# An antibody Fv interface with a PIN family toxin

The target is a putative PIN family toxin component of a toxin-antitoxin system from the Terrabacteria group: MRVVPDTNVLVSAIVFRGPPGQLVELAAEGYLVLVLSPPPIDELREVLRRKFGFSDAAAYHAETLLRRISVVVEPQREVAIIREDPEDNRVLEAALAGDADIIVSGDRHLLGLGKFGAVPVMSPRELLDKIVPDT

The starting binder is an antibody Fv: VH: EVQLVESGGGLVQPGGSLRLSCAASGFILSFYTMHWVRQAPGKGLEWVGLILQLKDETIYDPKFQDRATISADNSKNTAYLQMNSLRAEDTAVYYCARYGHLSIAYWGQGTLVTVSS VL: DIQMTQSPSSLSASVGDRVTITCRASRDIYNLLNWYQQKPGKAPKVLIYYASLLIEGVPSRFSGSGSGTDYTLTISSLQPEDFATYYCLQTYSDPWTFGQGTKVEIK

Predicted complex (target, then binder):
Amino acid sequence: MRVVPDTNVLVSAIVFRGPPGQLVELAAEGYLVLVLSPPPIDELREVLRRKFGFSDAAAYHAETLLRRISVVVEPQREVAIIREDPEDNRVLEAALAGDADIIVSGDRHLLGLGKFGAVPVMSPRELLDKIVPDT
Amino acid sequence: EVQLVESGGGLVQPGGSLRLSCAASGFILSFYTMHWVRQAPGKGLEWVGLILQLKDETIYDPKFQDRATISADNSKNTAYLQMNSLRAEDTAVYYCARYGHLSIAYWGQGTLVTVSS
Amino acid sequence: DIQMTQSPSSLSASVGDRVTITCRASRDIYNLLNWYQQKPGKAPKVLIYYASLLIEGVPSRFSGSGSGTDYTLTISSLQPEDFATYYCLQTYSDPWTFGQGTKVEIK
Repeated sequence: MRVVPDTNVLVSAIVFRGPPGQLVELAAEGYLVLVLSPPPIDELREVLRRKFGFSDAAAYHAETLLRRISVVVEPQREVAIIREDPEDNRVLEAALAGDADIIVSGDRHLLGLGKFGAVPVMSPRELLDKIVPDT
Repeated sequence: EVQLVESGGGLVQPGGSLRLSCAASGFILSFYTMHWVRQAPGKGLEWVGLILQLKDETIYDPKFQDRATISADNSKNTAYLQMNSLRAEDTAVYYCARYGHLSIAYWGQGTLVTVSS
Repeated sequence: DIQMTQSPSSLSASVGDRVTITCRASRDIYNLLNWYQQKPGKAPKVLIYYASLLIEGVPSRFSGSGSGTDYTLTISSLQPEDFATYYCLQTYSDPWTFGQGTKVEIK
């Protein structure tokens, strides 16, 4: 199962853990495949440094760990479906390039799309509730 | 190796009901959107609907909304299409298919339903 | 519902011909359009997704183009195995809708 997270899911996984952290752990254990592209990764480093006070070295280390457990793809096609926040289209571009099964986001505009073609958009909590039996 | 095998087709009288099965192998059924598509003899493809278990969602073309039900039994890794109030124009090959590549990419062989007296 | 108008409904062509098939959507579908090939007695086979991206293993003589409401499938040099019926499918909005189909016949 190939899963594309947005930047905020990645930030939440690193800073707060919770459901985003559990998804990253499942990926590290090989139960799912994270698919990343450069734009969300570059944004991740910026957010970690500016909003959460990570040093350059700590932000680089976090990026390096995520890259090691993920498949990194290079988008070849532009997507322009979401007008309200054009950066959300970068997530859709990654989904296209990576042949995603699921997009994971807490973002209102991505969740409001519902689906990109047949690729569902789900929150981290929604996905965990479906793939982890009985909590 | 993704495989889909439809069954349950056959001859049905007008006004009757039928349940088609789609046995899936090579993937966990509940993790993927499943589609039903039909094709009347000599006619084009017609989308019937989908089941998206990850979101507890079933969606139908409006023309089937009141007489079709798509469901799944995850313990059997099998999806179902229930059709009620069948008419002659429901005579078709019925395919189940799995999502892939922003499309309907993996198809079964189809099962023929014939509605006649 | 989004209507898909496919043209022509049929065409006759010879091996080596360039073939062009069009689909028009009743509104913008943002390249969420797929092309299928179907041979008699067989399930459809997806050729192209997202308007222009070839499925792995599909010959490079097949190409897709277009945007907005107007989309095109092109076969640059028709081969004997390409005589089939072709369908477009929009996946932008529920319900999903197929074009009516284009039958490509040998001349």

Binder residues are marked HC (heavy chain) or LC (light chain), and numbering is sequential along each chain. Every structure and outcome described here is computed rather than measured.

The site centers on target residues Lys115 to Met122, a loop and strand with mostly small or nonpolar side chains, where HC Leu52, HC Leu54, HC Tyr99, LC Leu32 and LC Trp96 rest. Around it, LC Asp94 forms a salt bridge with target Lys115, HC Asp56 pairs with target Lys130, and HC His101 hydrogen bonds to target Asp99. CDR-L2 covers target Arg77 and Leu96.

Each round edits the parent sequence, meaning the best design so far, and is judged against it.

## The Phe116 loop and its surroundings

Round 1 combines LC Leu32 to Asn with LC Trp96 to Phe, and the variant ranks far worse. LC Leu32 lies against target Phe116 and Gly117, and LC Trp96 against target Ala118, whereas both replacements only graze this loop. Glycine and alanine leave a flat surface, which a smaller ring probably covers less well, although the edits are not tested separately.

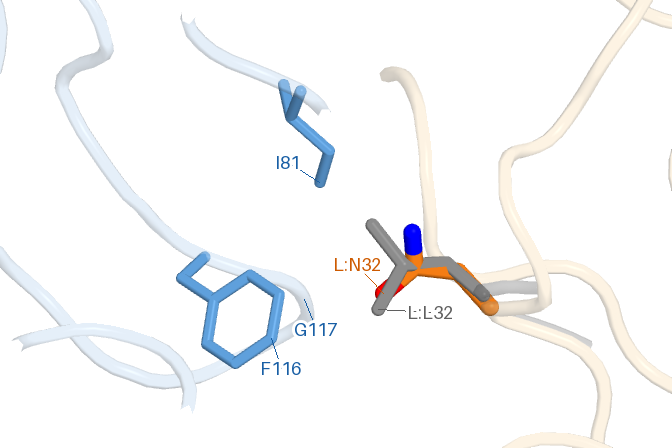
LC Leu32 to Asn is shown near target Ile81, Phe116 and Gly117, with the old side chain gray, the new one orange and target residues blue. Only one of the repeated predictions is pictured each time, with dashes for its possible hydrogen bonds; the text follows the consensus of the predictions, so the two can differ.

In round 2, HC Phe31 to Asn and HC Gln53 to Trp are expected to reduce affinity sharply. In the parent sequence, HC Phe31 sits on target Met1 and Ile131, and the backbone of HC Gln53 hydrogen bonds to target Lys130. The variant cannot be placed reliably on the target. Either the loss of a nonpolar ring or crowding by the tryptophan could be responsible.

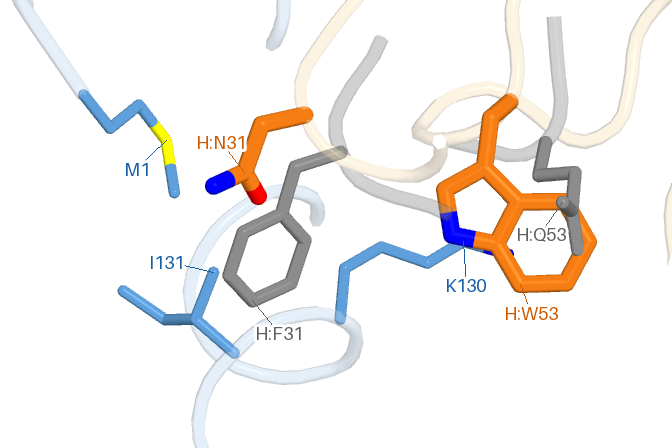
HC Phe31 to Asn and HC Gln53 to Trp are shown with target Met1, Lys130 and Ile131.

Round 3, HC Gln53 to Lys with LC Tyr30 to His, scores far below the parent sequence. The histidine still meets target Ile81, but the hydrogen bond to target Lys130 gives way to a marginal contact, possibly because the lysines repel. The binder also shifts, and HC Tyr99 loses its hydrogen bond to the backbone of target Ala100.

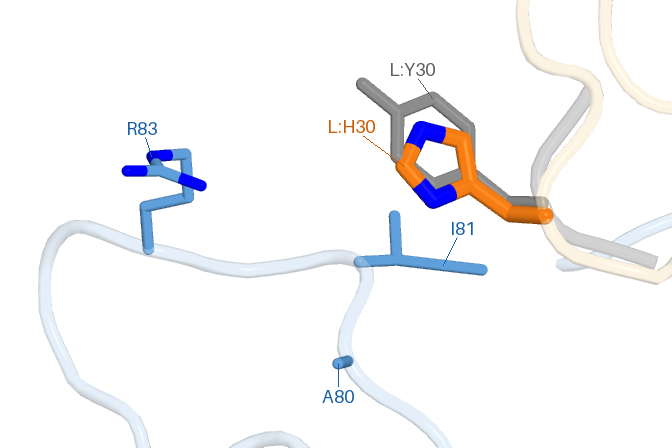
LC Tyr30 to His appears beside target Ala80, Ile81 and Arg83.

With HC Leu52 to Met and LC Leu32 to Glu in round 4, the modelled interface improves. HC Leu52 reaches only target Pro120, while the longer, flexible methionine extends to target Lys115 and Ala118 as well. LC Glu32 stays against target Phe116 but no longer packs against Gly117. Nearby, HC Thr33 gains a hydrogen bond to the backbone of target Ala118 and HC Leu54 settles onto target Pro120. Fuller coverage here plausibly outweighs losses such as the bond from HC Tyr99 to target Ala100. Both edits are carried forward.

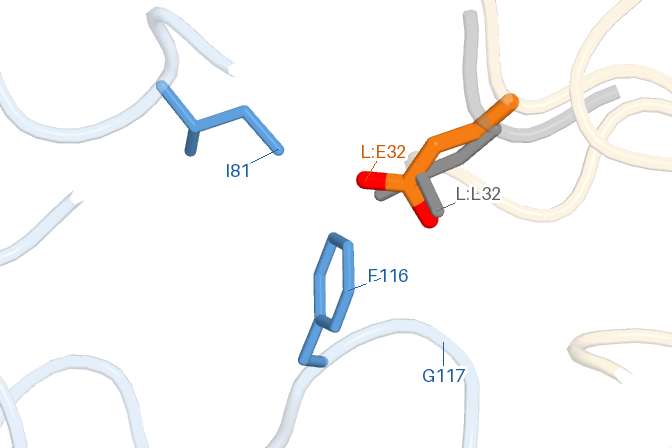
LC Leu32 to Glu is drawn with target Ile81, Phe116 and Gly117.

## Asp99 and the Pro120 strand

Round 5 changes HC His101 to Arg, and the ranking is essentially unchanged. The arginine rests against target Asp99 without forming a salt bridge, and the backbone hydrogen bond to that residue disappears. A new contact between HC Leu102 and target Val119 may compensate. The parent sequence keeps its histidine.

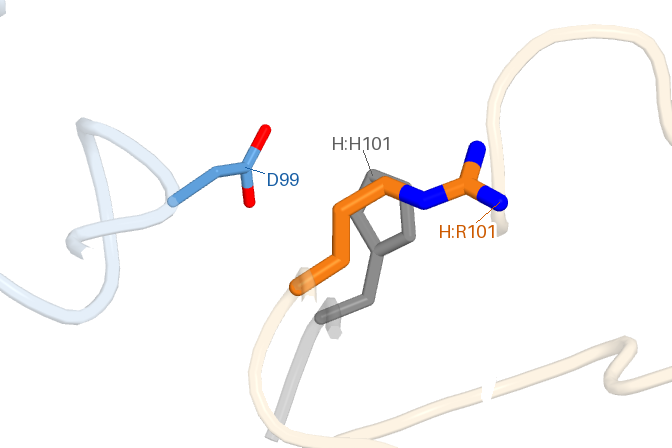
HC His101 to Arg is shown next to target Asp99.

Round 6 pairs HC Leu54 to Asn with HC Ile59 to Leu and is computed to be highly unfavorable. HC Leu54 nestles among target Ile102, Pro120, Met122 and Lys130, while HC Ile59 only brushes target Lys115. No dependable binding geometry emerges for the variant. The likelier cause is the polar amide, which is costly to bury in a largely nonpolar patch.

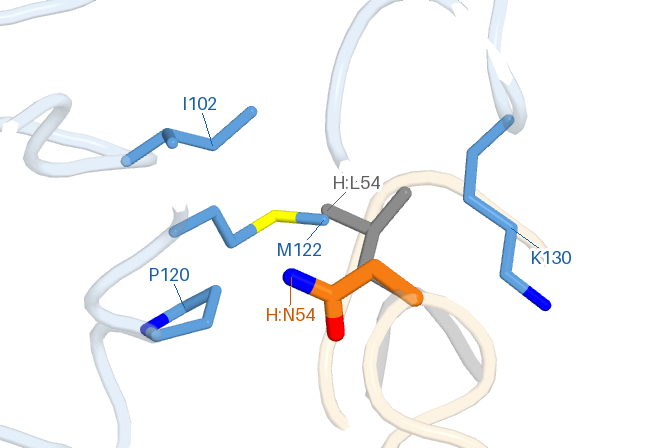
HC Leu54 to Asn is overlaid on the pose of the parent sequence, among target Ile102, Pro120, Met122 and Lys130.

In round 7, HC Leu54 to Ile with HC Tyr99 to Val ranks worse. The isoleucine stays in the same patch, exchanging target Ile102 for Leu127. HC Tyr99 spans target Gly117 to Val119 and hydrogen bonds to the Ala118 backbone, but valine retains only packing against Ala118. HC Thr33 also loses its hold on that residue. Thinner coverage of the loop may explain the decline, despite new contacts from HC Lys55.

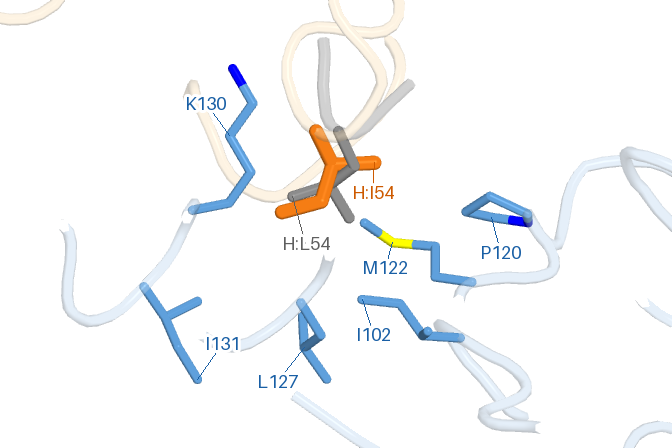
HC Leu54 to Ile appears with target Ile102, Pro120, Met122, Leu127, Lys130 and Ile131.

Round 8 returns HC Met52 to Leu and adds LC Asn31 to Asp, and the modelled interface deteriorates. The aspartate turns a faint contact with target Arg77 into a salt bridge. The leucine, however, gives up target Lys115 and Ala118, and HC Leu54 leaves target Pro120. Together with round 4, this suggests that methionine's reach matters, though neither round isolates it.

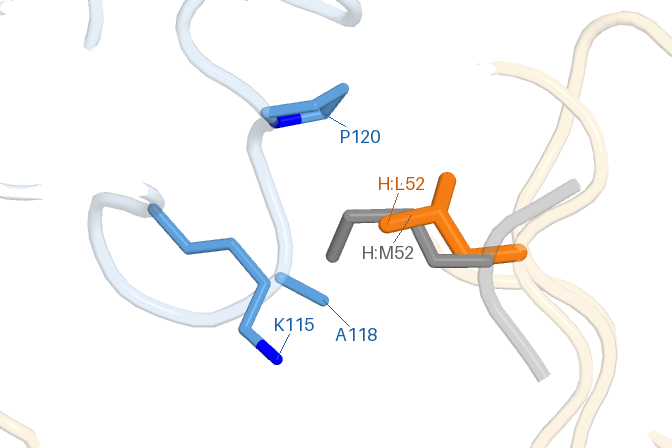
HC Met52 to Leu is shown against target Lys115, Ala118 and Pro120.

## The light chain face, from Arg77 to Lys115

The round 9 edits, LC Ser52 to Tyr and LC Tyr92 to Trp, score far below the parent sequence. The new tyrosine lies against target Arg77 in place of the serine's hydrogen bond, and LC Tyr50 loses both its backbone hydrogen bond and its packing with that arginine. The tryptophan makes fuller contact with target Ile81. Added bulk seems a poor exchange for the polar contacts around target Arg77.

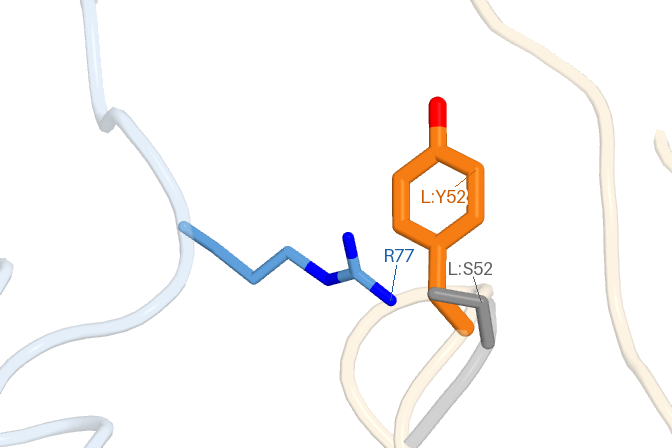
LC Ser52 to Tyr is drawn beside target Arg77.

Round 10 makes a single edit, LC Asp94 to Trp, which is expected to reduce affinity greatly. The aspartate forms a salt bridge with target Lys115, and the variant has no reliably predicted placement. A large neutral ring cannot balance the lysine's charge and may also crowd the loop.

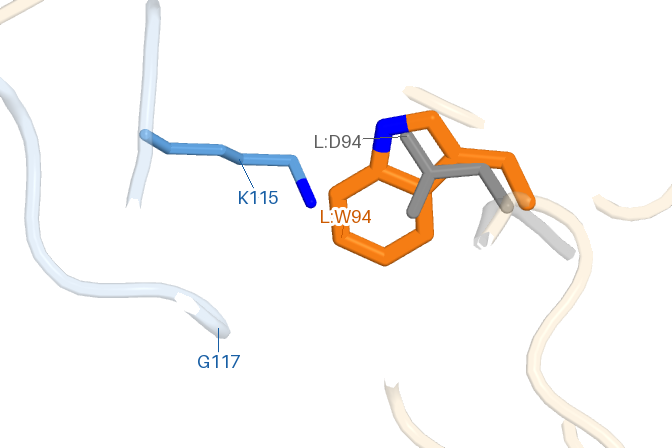
LC Asp94 to Trp is overlaid on the pose of the parent sequence, near target Lys115 and Gly117.

In round 11, HC Tyr99 to Leu with LC Tyr50 to Arg ranks far worse. HC Tyr99 covers target Gly117 to Val119, and LC Tyr50 lies on target Arg77 and Leu96. The variant's structure is too uncertain to supply new contacts. Removing both rings probably costs packing, and the new arginine may be repelled by target Arg77.

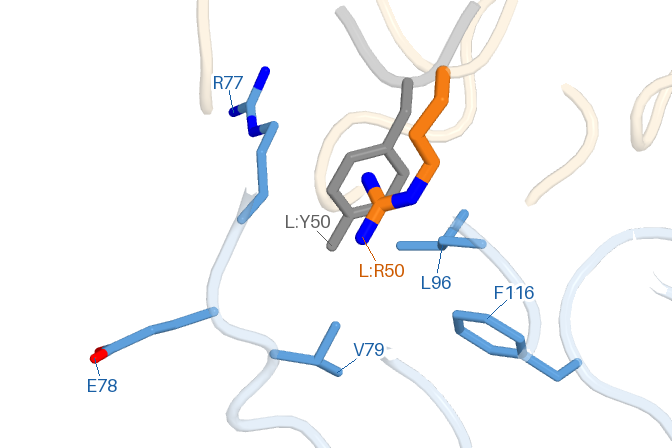
LC Tyr50 to Arg is shown with target Arg77, Glu78, Val79, Leu96 and Phe116.

Round 12 introduces HC His101 to Asn and LC Trp96 to Tyr, and the modelled interface deteriorates markedly. The asparagine preserves the backbone hydrogen bond and packing with target Asp99. The tyrosine replaces packing over target Gly117 and Ala118 with hydrogen bonds to target Lys115 and the Gly117 backbone. As in round 1, the broad indole appears hard to replace, though each round includes a second edit.

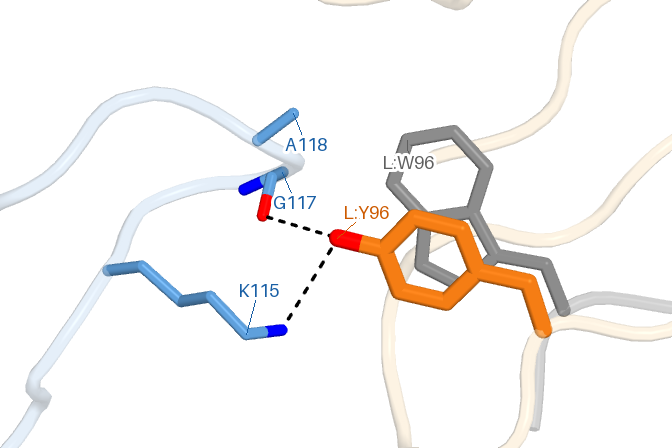
LC Trp96 to Tyr appears alongside target Lys115, Gly117 and Ala118.

HC Phe31 to Leu and LC Tyr50 to Leu, in round 13, are computed to be strongly unfavorable. The original rings meet target Met1 and Ile131 on one side of the site and target Arg77 and Leu96 on the other. The variant yields no trustworthy arrangement of the complex. Since leucine is also nonpolar, ring size or shape probably matters at one or both positions.

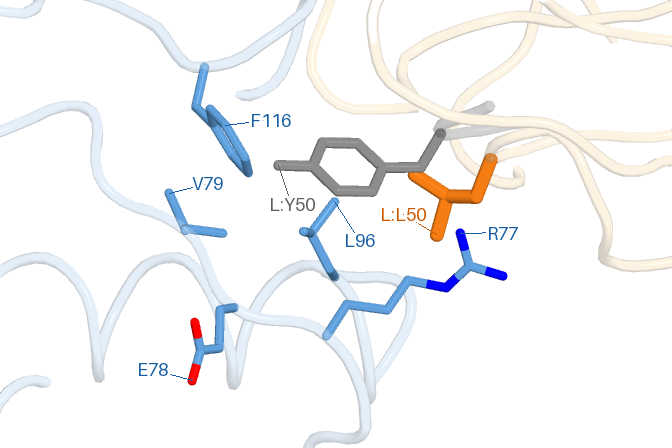
LC Tyr50 to Leu is drawn among target Arg77, Glu78, Val79, Leu96 and Phe116.

## The heavy chain face, from Leu96 to Lys130

Round 14, HC Leu102 to Ile with LC Asn31 to Glu, scores below the parent sequence. The isoleucine keeps target Leu96 but loses Phe116, and HC Leu54 slips off target Pro120. The glutamate, like the asparagine before it, only skims target Arg77. The variant seems to surrender packing without gaining a charge pair in return.

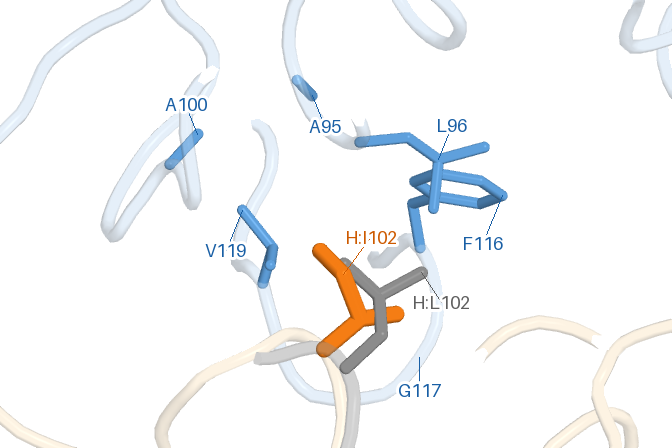
HC Leu102 to Ile is shown with target Ala95, Leu96, Ala100, Phe116, Gly117 and Val119.

In round 15, HC His35 to Gln ranks better. Both side chains make only glancing contact with target Ala118, so the local contacts do not explain the gain. Elsewhere, LC Tyr50 picks up target Phe116, but that contact also appears in several lower-ranked variants. The edit joins the parent sequence.

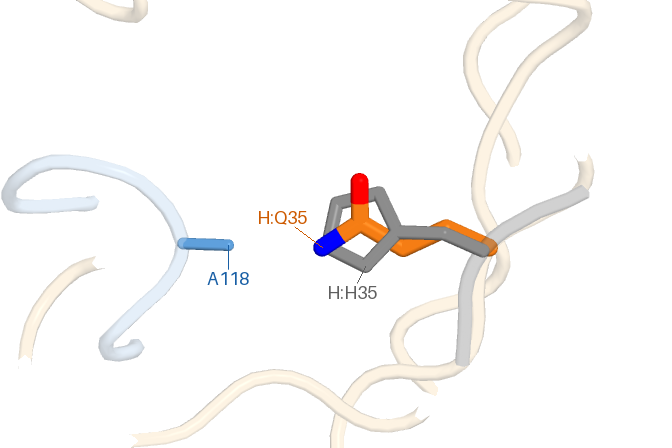
HC His35 to Gln appears near target Ala118.

Round 16 combines HC Gly100 to Lys with HC Leu102 to Ala and is expected to enhance affinity. Where glycine scarcely reaches target Asp99, the lysine lies along it, hydrogen bonds to its backbone, and forms salt bridges with target Asp99 and Asp101. The alanine gives up close packing with target Leu96 and Phe116, and HC Tyr99 and LC Glu32 lose hydrogen bonds to the backbone of the target's central loop. The new charge pairing probably outweighs these losses, although the alanine could also help by making room. Both edits are carried forward.

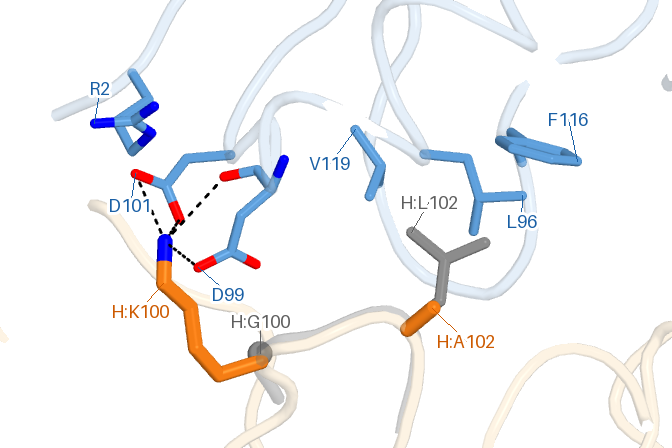
HC Gly100 to Lys and HC Leu102 to Ala are shown with target Arg2, Leu96, Asp99, Asp101, Phe116 and Val119.

Round 17 changes HC Asp56 to Asn, which is computed to be unfavorable. The salt bridge with target Lys130 becomes a hydrogen bond. Because the side chains are nearly the same size and shape, the result points to the value of the negative charge. The aspartate stays.

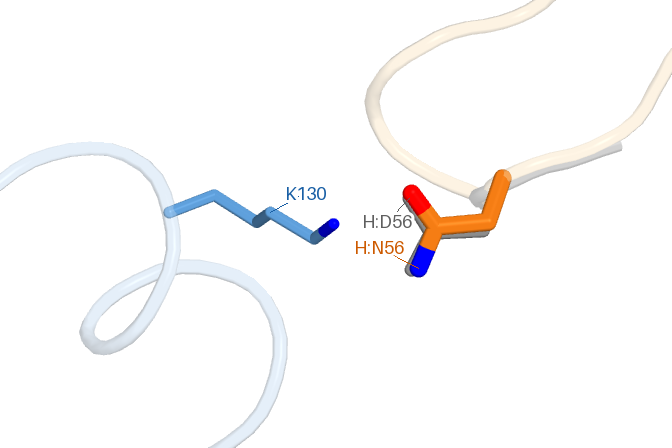
HC Asp56 to Asn is drawn next to target Lys130.

## The interface as a whole

The best design comes from round 16 and ranks far better than the start, with a confidently predicted interface. It carries HC His35 to Gln, HC Leu52 to Met, HC Gly100 to Lys, HC Leu102 to Ala and LC Leu32 to Glu.

Its sequence is: VH: EVQLVESGGGLVQPGGSLRLSCAASGFILSFYTMQWVRQAPGKGLEWVGLIMQLKDETIYDPKFQDRATISADNSKNTAYLQMNSLRAEDTAVYYCARYKHASIAYWGQGTLVTVSS VL: DIQMTQSPSSLSASVGDRVTITCRASRDIYNELNWYQQKPGKAPKVLIYYASLLIEGVPSRFSGSGSGTDYTLTISSLQPEDFATYYCLQTYSDPWTFGQGTKVEIK

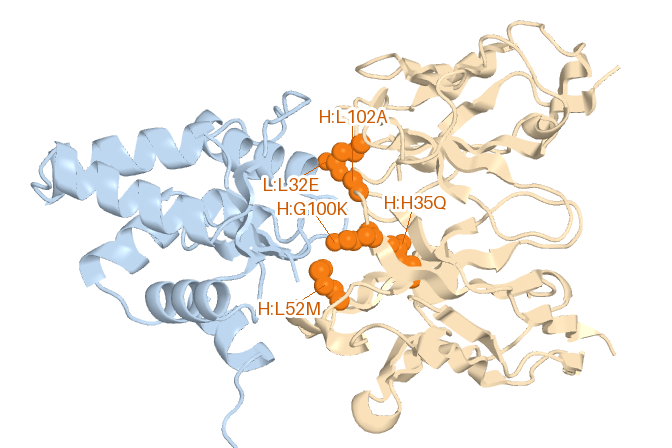
The whole final complex is shown with the target pale blue, the binder pale orange and the side chains that differ from the start as orange spheres.

The predictions favor broad, mostly nonpolar coverage of target Lys115 to Met122. This comes from a flexible methionine at HC 52, leucine at HC 54, and large aromatic rings at HC 99 and LC 96. The preferred designs also keep aromatic residues on the flanks, with HC Phe31 on target Met1 and Ile131 and LC Tyr50 on target Arg77 and Leu96, beside the small, hydrogen-bonding LC Ser52. Glutamine is favored at HC 35 for no evident reason, while glutamate at LC 32 and alanine at HC 102 are supported only together with their partner edits.

Around this core, the predictions favor complementary charges: aspartate at HC 56 for target Lys130, aspartate at LC 94 for target Lys115, and lysine at HC 100 for target Asp99 and Asp101. They argue against removing those binder aspartates and, on evidence from paired edits, against shrinking the aromatic residues, making HC 54 polar, adding bulk at LC 52, or placing tryptophan or lysine at HC 53. A new hydrogen bond or salt bridge does not by itself ensure a better modelled interface, particularly when packing over target Gly117, Ala118 or Pro120 is lost with it.